Client: The target is putative oocyte-secreted protein 1 homolog, from placental mammals, possibly just one domain of it. What site does the nanobody face?

Target sequence: MKTILGFKGLFYLHSLIWTCAGDWSAIQVHCTQFWFFARIKPTIFYNLYVNPDEVFLGDGCHVTHVLPNVYYEFFYHPHDCGIVTQPLQEVLLLKTKIRYISRDSTVRSEMPLSCVVHKQKCQ

Starting nanobody: EVQLVESGGGLVQPGRSLTLSCAASGSTISNVVMGWYRQAPGKQRELVAAIFRGRTSYADSVKGRFTISRDNAKNSIYLQMNSLRPEDTALYYCAREPLRPFEETYWGQGTQVTVSS

The predicted pose of the binder on its target:
Amino acid sequence: MKTILGFKGLFYLHSLIWTCAGDWSAIQVHCTQFWFFARIKPTIFYNLYVNPDEVFLGDGCHVTHVLPNVYYEFFYHPHDCGIVTQPLQEVLLLKTKIRYISRDSTVRSEMPLSCVVHKQKCQ
Amino acid sequence: EVQLVESGGGLVQPGRSLTLSCAASGSTISNVVMGWYRQAPGKQRELVAAIFRGRTSYADSVKGRFTISRDNAKNSIYLQMNSLRPEDTALYYCAREPLRPFEETYWGQGTQVTVSS
């Protein structure tokens, strides 16, 4: 899956260009069948500096770890946070989003995320 | 060179407990996902438990019975397996999973757990 996994950042970048104004260099996503990991910079949304309590995974999951002034991290089970599981022929596709909701709820942004879980690892 | 060495496997009766250990060398484990996987004969390797920064995730089949833990000072992870069942019989592997694209997962050689009457 090396070439295909290498393009998962490109898939997010294409979705970002069409659906939201975010910086894909500001995000890492990894997953397995039983955990989902995302790490974002506070500058992930164009022209915003988000605070940890203003950003959520999926349907409302909070940041799980703050690296001060560097990154916010999410680490959850794929059945959490409203993450959608879509079985495909040889892979499992996990779909979710990073949501920004300002404290007064007047500003909202989203960045769609997906992560490919290979049903059988290649060597 | 990163190396992972598992220990603590054995033959046990159903309902008993075992503790598996995995000692890592050649790199620290504090900032990566560490996991326990298992593979039974004729089946695919499956994740059992994972730990990252004190947060854990478990397969549904082991929730409430197994506990993963980490000791950064010993650069090691552990799997406490309670209430063992015959379906837990497998070769158990420790894994160091990178959080960067295109980096490879490192695997130990495995330790056998056999649960039989």

Consultant: Mostly strands, rich in aromatics: target Trp35, Phe37, Phe75 and Tyr76, alongside charged Arg39 and Glu73, with Phe34 and His77 in loops. Numbering is sequential along each chain, following no antibody scheme. All structures and binding outcomes here are computer predictions, not measurements.

Client: How does the binder mutant p.Ser57Arg/p.Leu99Ile fare? Ser57 in CDR2 hydrogen-bonds to the target's Phe34 backbone; Leu99 in CDR3 rests against target His30, Trp35 and Phe37.

Consultant: It ranks lower, so the start remains the running best. The binder cannot be placed reliably, leaving the cause open.

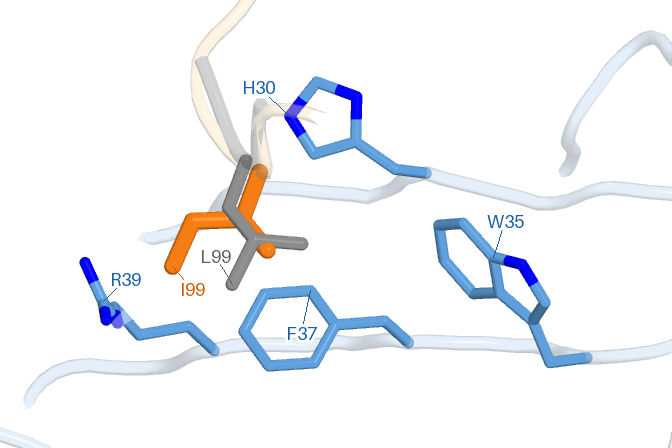
Binder p.Leu99Ile near target His30, Trp35 and Phe37, with the old side chain gray, the new orange and target residues blue. Each close-up shows one of several predicted models, with close polar atoms joined by dashes; the text counts only contacts that most of the models share.

Client: And p.Val33Ala? Val33, in CDR1, leans on target Trp35.

Consultant: That is predicted to be damaging. No dependable pose emerges, but alanine may be too small to support the tryptophan.

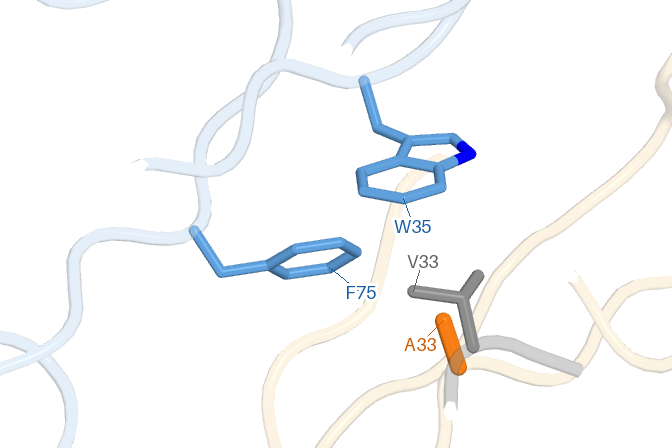
Binder p.Val33Ala beside target Trp35 and Phe75.

Client: What about p.Ser57Thr, at the serine bonded to target Phe34?

Consultant: It is predicted to be tolerated, without displacing the running best. Threonine loses that bond and only grazes target His77, suggesting the bond matters little.

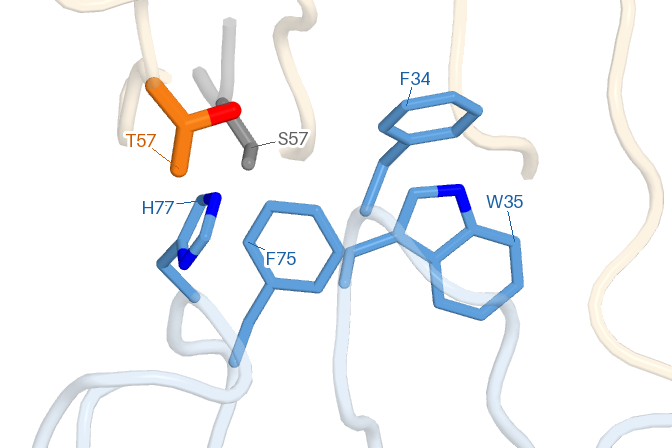
Binder p.Ser57Thr near target Phe34 and His77.

Client: Binder Phe52, in CDR2, lies against target Phe37, Glu73 and Phe75. What does p.Phe52Tyr do?

Consultant: It is computed to be favorable and becomes the running best. The ring keeps its packing, while the added hydroxyl offers a hydrogen bond to target Glu73, the likely source of the gain.

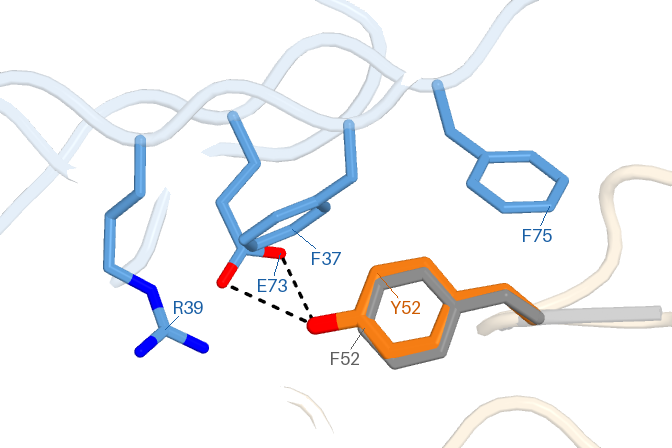
Binder p.Phe52Tyr among target Phe37, Arg39, Glu73 and Phe75.

Client: And p.Leu99Val/p.Arg100Thr? Leu99 covers target His30, Trp35 and Phe37; Arg100 skims target Gln28 and His30.

Consultant: The mutant ranks about level and is not kept. The pose shifts, Val99 packs only against target Phe37, and Thr100 stays peripheral. The contacts don't explain why the lost packing costs so little.

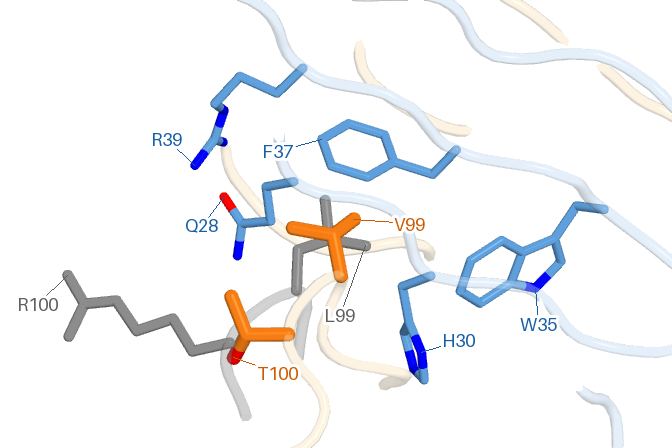
Binder p.Leu99Val/p.Arg100Thr near target Gln28, His30, Trp35 and Phe37.

Client: What of p.Ser57Asp/p.Glu97Asp? Ser57 bonds to target Phe34, and Glu97 in CDR3 brushes target Thr32 and Trp35.

Consultant: It is predicted to be severely damaging, and no reliable pose remains. A carboxylate may be costly to bury among aromatics, or shortening Glu97 may hurt; neither change is isolated.

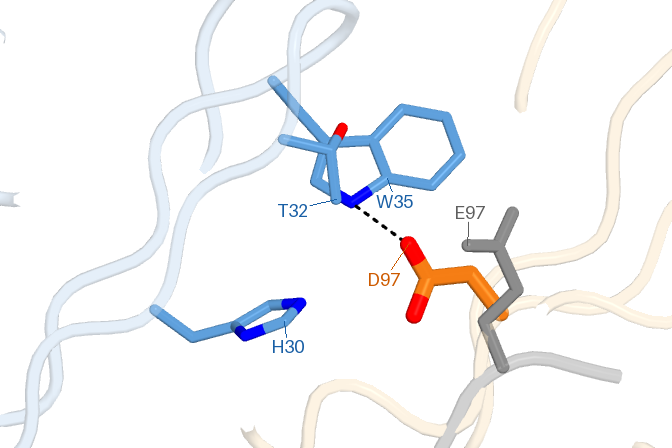
Binder p.Glu97Asp near target His30, Thr32 and Trp35.

Client: And p.Ser57Leu/p.Pro101Asn? Ser57 has that same backbone bond, while Pro101 in CDR3 just reaches target Gln28.

Consultant: This ranks far higher, and both changes join Tyr52 in the running best. Leu57 nestles against target Phe75, Tyr76 and His77, while Asn101 grazes target His30. The pose shifts: binder Tyr37 meets target Phe34, binder Arg55 meets target Phe75, and binder Tyr52 hydrogen-bonds to target Arg39. Leucine's nonpolar fit plausibly helps, though removing proline could also relax CDR3.

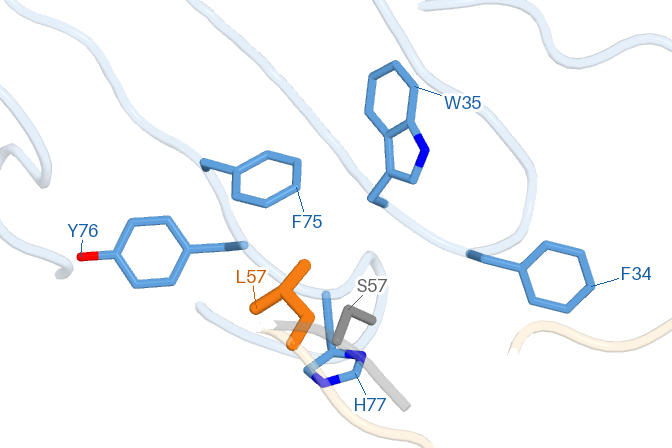
Binder p.Ser57Leu beside target Phe75, Tyr76 and His77.

Client: What happens with p.Asn101Gln, where the asparagine lightly touches target His30?

Consultant: It is computed to be neutral, so Asn101 stays. Glutamine makes the same glancing contact, probably too marginal for the extra length to matter.

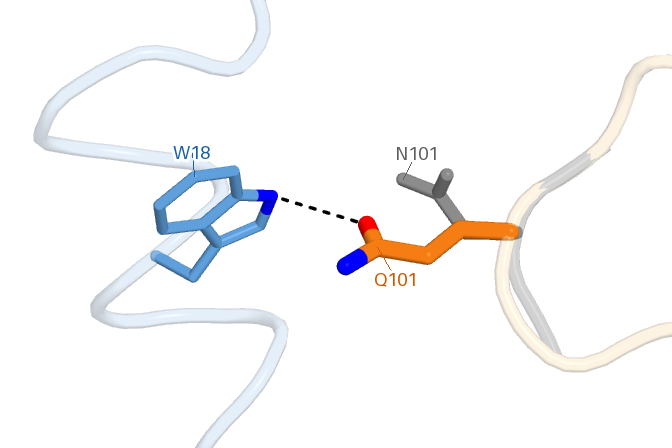
Binder p.Asn101Gln with target Trp18, the old binder overlaid on the new pose.

Client: Binder Leu57 contacts target Phe75, Tyr76 and His77. How about p.Leu57Tyr?

Consultant: It is computed to be unfavorable. Tyrosine lies against target Phe34 and His77 instead. Binder Tyr37 leaves target Phe34, and binder Tyr52 and Tyr58 lose their hydrogen bonds to target Arg39 and His77, respectively. The rigid ring seems to fit less well, unsettling its neighbors.

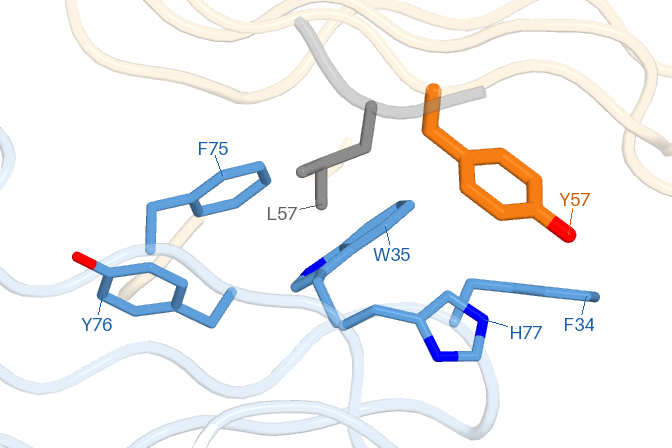
Binder p.Leu57Tyr among target Phe34, Phe75, Tyr76 and His77.

Client: And p.Val33Met/p.Arg100Asp? Val33 now sits against target Trp35 and Phe75; Arg100 brushes target His30.

Consultant: The pair ranks lower. Both new residues keep those contacts, but binder Leu99 stops packing against target His30. Methionine's length or the reversed charge might nudge CDR3.

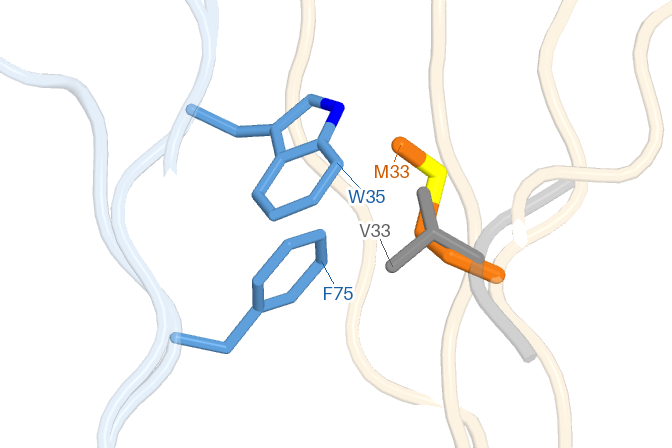
Binder p.Val33Met beside target Trp35 and Phe75.

Client: What about p.Leu57Phe/p.Leu99Val? Leu57 meets target Phe75, Tyr76 and His77; Leu99 meets target His30, Trp35 and Phe37.

Consultant: That is computed to be strongly unfavorable. Phe57 retains only target His77, and Val99 only target Phe37. Hydrogen bonds from binder Tyr58 to target His77 and binder Glu97 to target Trp35 vanish. Valine is tolerated in the earlier pairing, so the ring, or thinning both patches together, may be responsible.

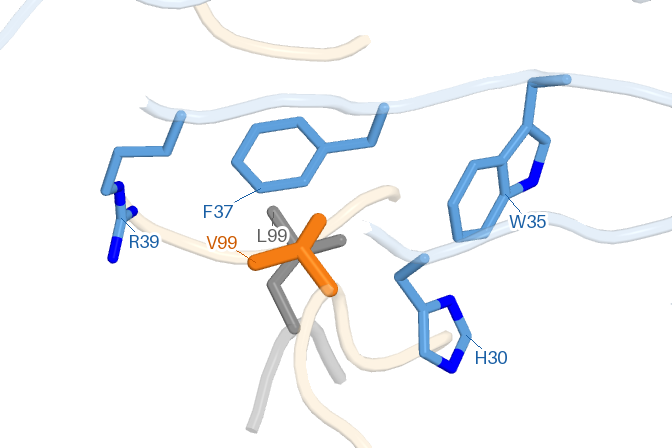
Binder p.Leu99Val near target His30, Trp35 and Phe37.

Client: And p.Arg53Met/p.Leu99Asp? Arg53, in CDR2, rests on target His65 and forms a salt bridge with target Glu73, close to the target's like-charged Arg39. Leu99 covers the same aromatic patch.

Consultant: It ranks far lower. Met53 keeps target His65 and adds a backbone hydrogen bond there, but the salt bridge goes. Asp99 merely skims target His30, and binder Glu97 loses its bond to target Trp35. Lost charge pairing and lost nonpolar cover could both contribute.

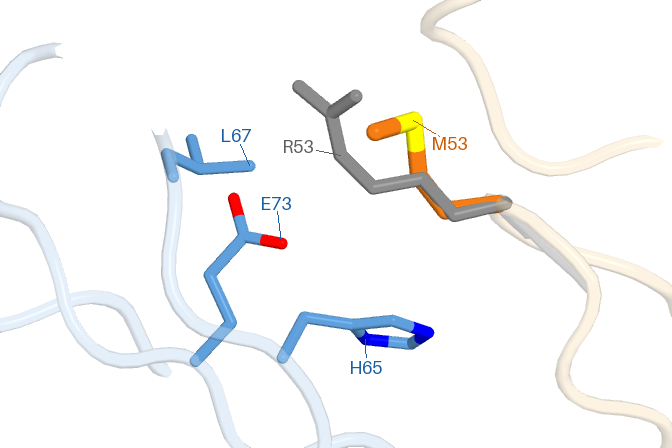
Binder p.Arg53Met near target His65, Leu67 and Glu73.

Client: Binder Tyr58, in CDR2, hydrogen-bonds through its backbone to target His77. What does p.Tyr58Gln do?

Consultant: The change is predicted to be tolerated, leaving the running best as it is. The bond persists, presumably because it needs no particular side chain.

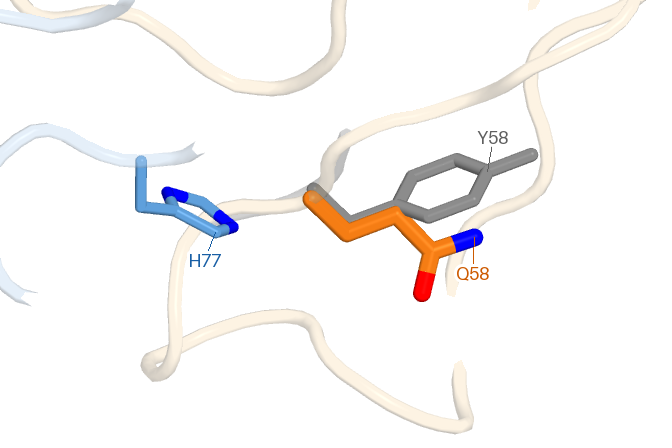
Binder p.Tyr58Gln beside target His77.

Client: How does p.Tyr52Phe/p.Arg53Tyr fare? Tyr52 hydrogen-bonds to target Arg39 and Glu73, and Arg53 pairs with that glutamate.

Consultant: It is predicted to be highly damaging. Phe52 keeps the ring packing and Tyr53 rests on target His65, but those polar links disappear, probably leaving the target's charges poorly partnered.

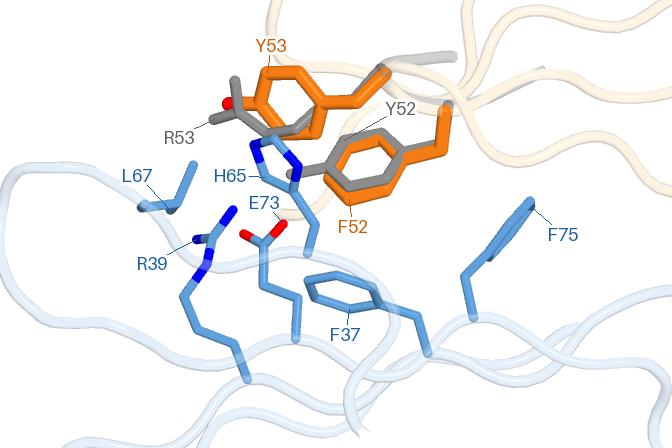
Binder p.Tyr52Phe/p.Arg53Tyr among target Phe37, Arg39, His65, Glu73 and Phe75.

Client: And p.Val33Tyr/p.Arg55Val? Val33 touches target Trp35 and Phe75. Arg55, in CDR2, lies along target Thr64, Phe75 and Tyr76, hydrogen-bonding to the Phe75 backbone.

Consultant: This mutant ranks much lower, with no trustworthy pose to inspect. Tyrosine may crowd the interface, and valine lacks arginine's reach and hydrogen-bonding tip.

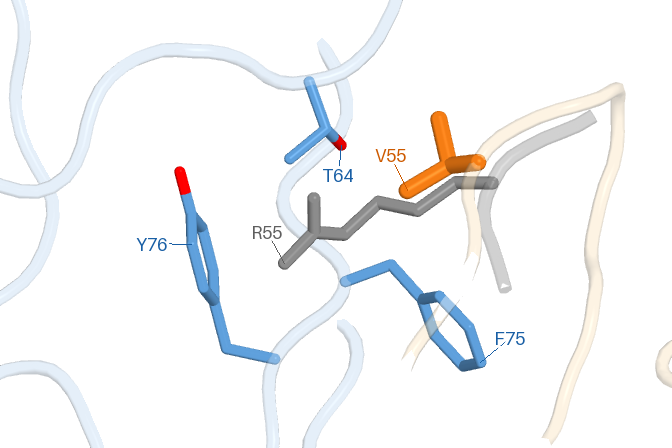
Binder p.Arg55Val near target Thr64, Phe75 and Tyr76.

Client: What about p.Val33Trp, at that valine against target Trp35 and Phe75?

Consultant: It is computed to be very unfavorable. Tryptophan additionally reaches target His30 and Phe37, but the pose shifts. Binder Tyr52 loses its bonds to target Arg39 and Glu73, while binder Arg55 engages target His65 and approaches the target's positive Arg39. The bulk apparently pushes CDR2 out of position.

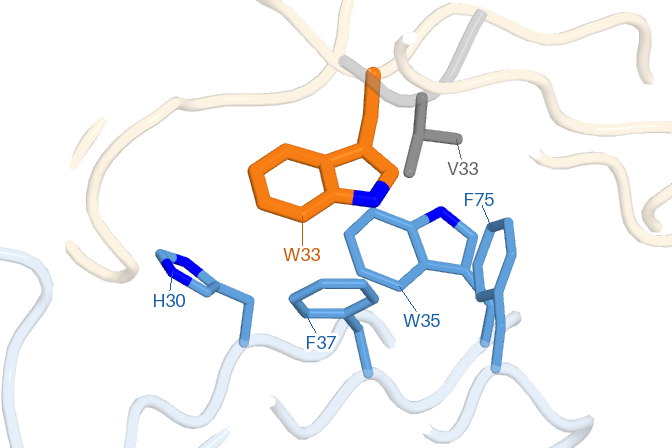
Binder p.Val33Trp among target His30, Trp35, Phe37 and Phe75.

Client: Which design is best overall?

Consultant: The one carrying p.Phe52Tyr/p.Ser57Leu/p.Pro101Asn, which ranks far higher than the start and has a confidently predicted interface.

Its sequence: EVQLVESGGGLVQPGRSLTLSCAASGSTISNVVMGWYRQAPGKQRELVAAIYRGRTLYADSVKGRFTISRDNAKNSIYLQMNSLRPEDTALYYCAREPLRNFEETYWGQGTQVTVSS

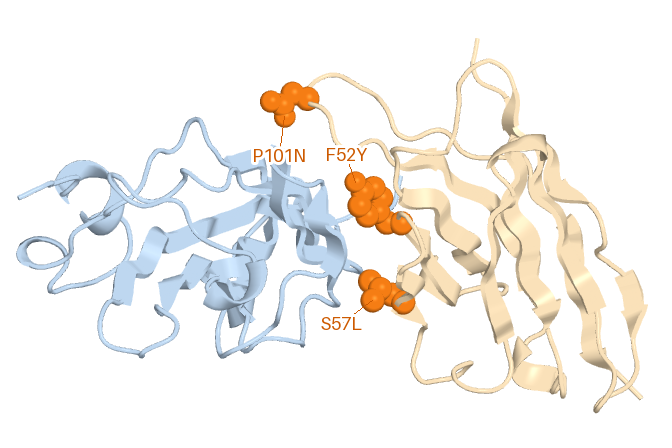
The final complex, with the target pale blue, the binder pale orange and side chains differing from the start as orange spheres.

Client: So what does this target want from a binder?

Consultant: The predictions favor well-sized nonpolar side chains on its aromatics and polar partners for its charges. Binder position 52 does best with tyrosine, which supplies packing and hydrogen bonds together. Leucine is preferred at 57, though its gain comes jointly with Asn101, and valine at 33, where both smaller and larger residues rank lower.

They also favor keeping binder Arg53 for target Glu73, binder Arg55 for the target's Phe75 backbone, and binder Glu97 and Leu99 around target Trp35, although that evidence comes only from paired changes. The binder's framework Tyr37 and Leu47 cover target Phe34, while binder positions 58 and 101 accept glutamine.

On the binder, the predictions argue against rings at 33 or 57 and, less certainly, charges at 57 or 99. Extra bulk is best avoided where it would cost the hydrogen bonds to target Arg39 and Glu73.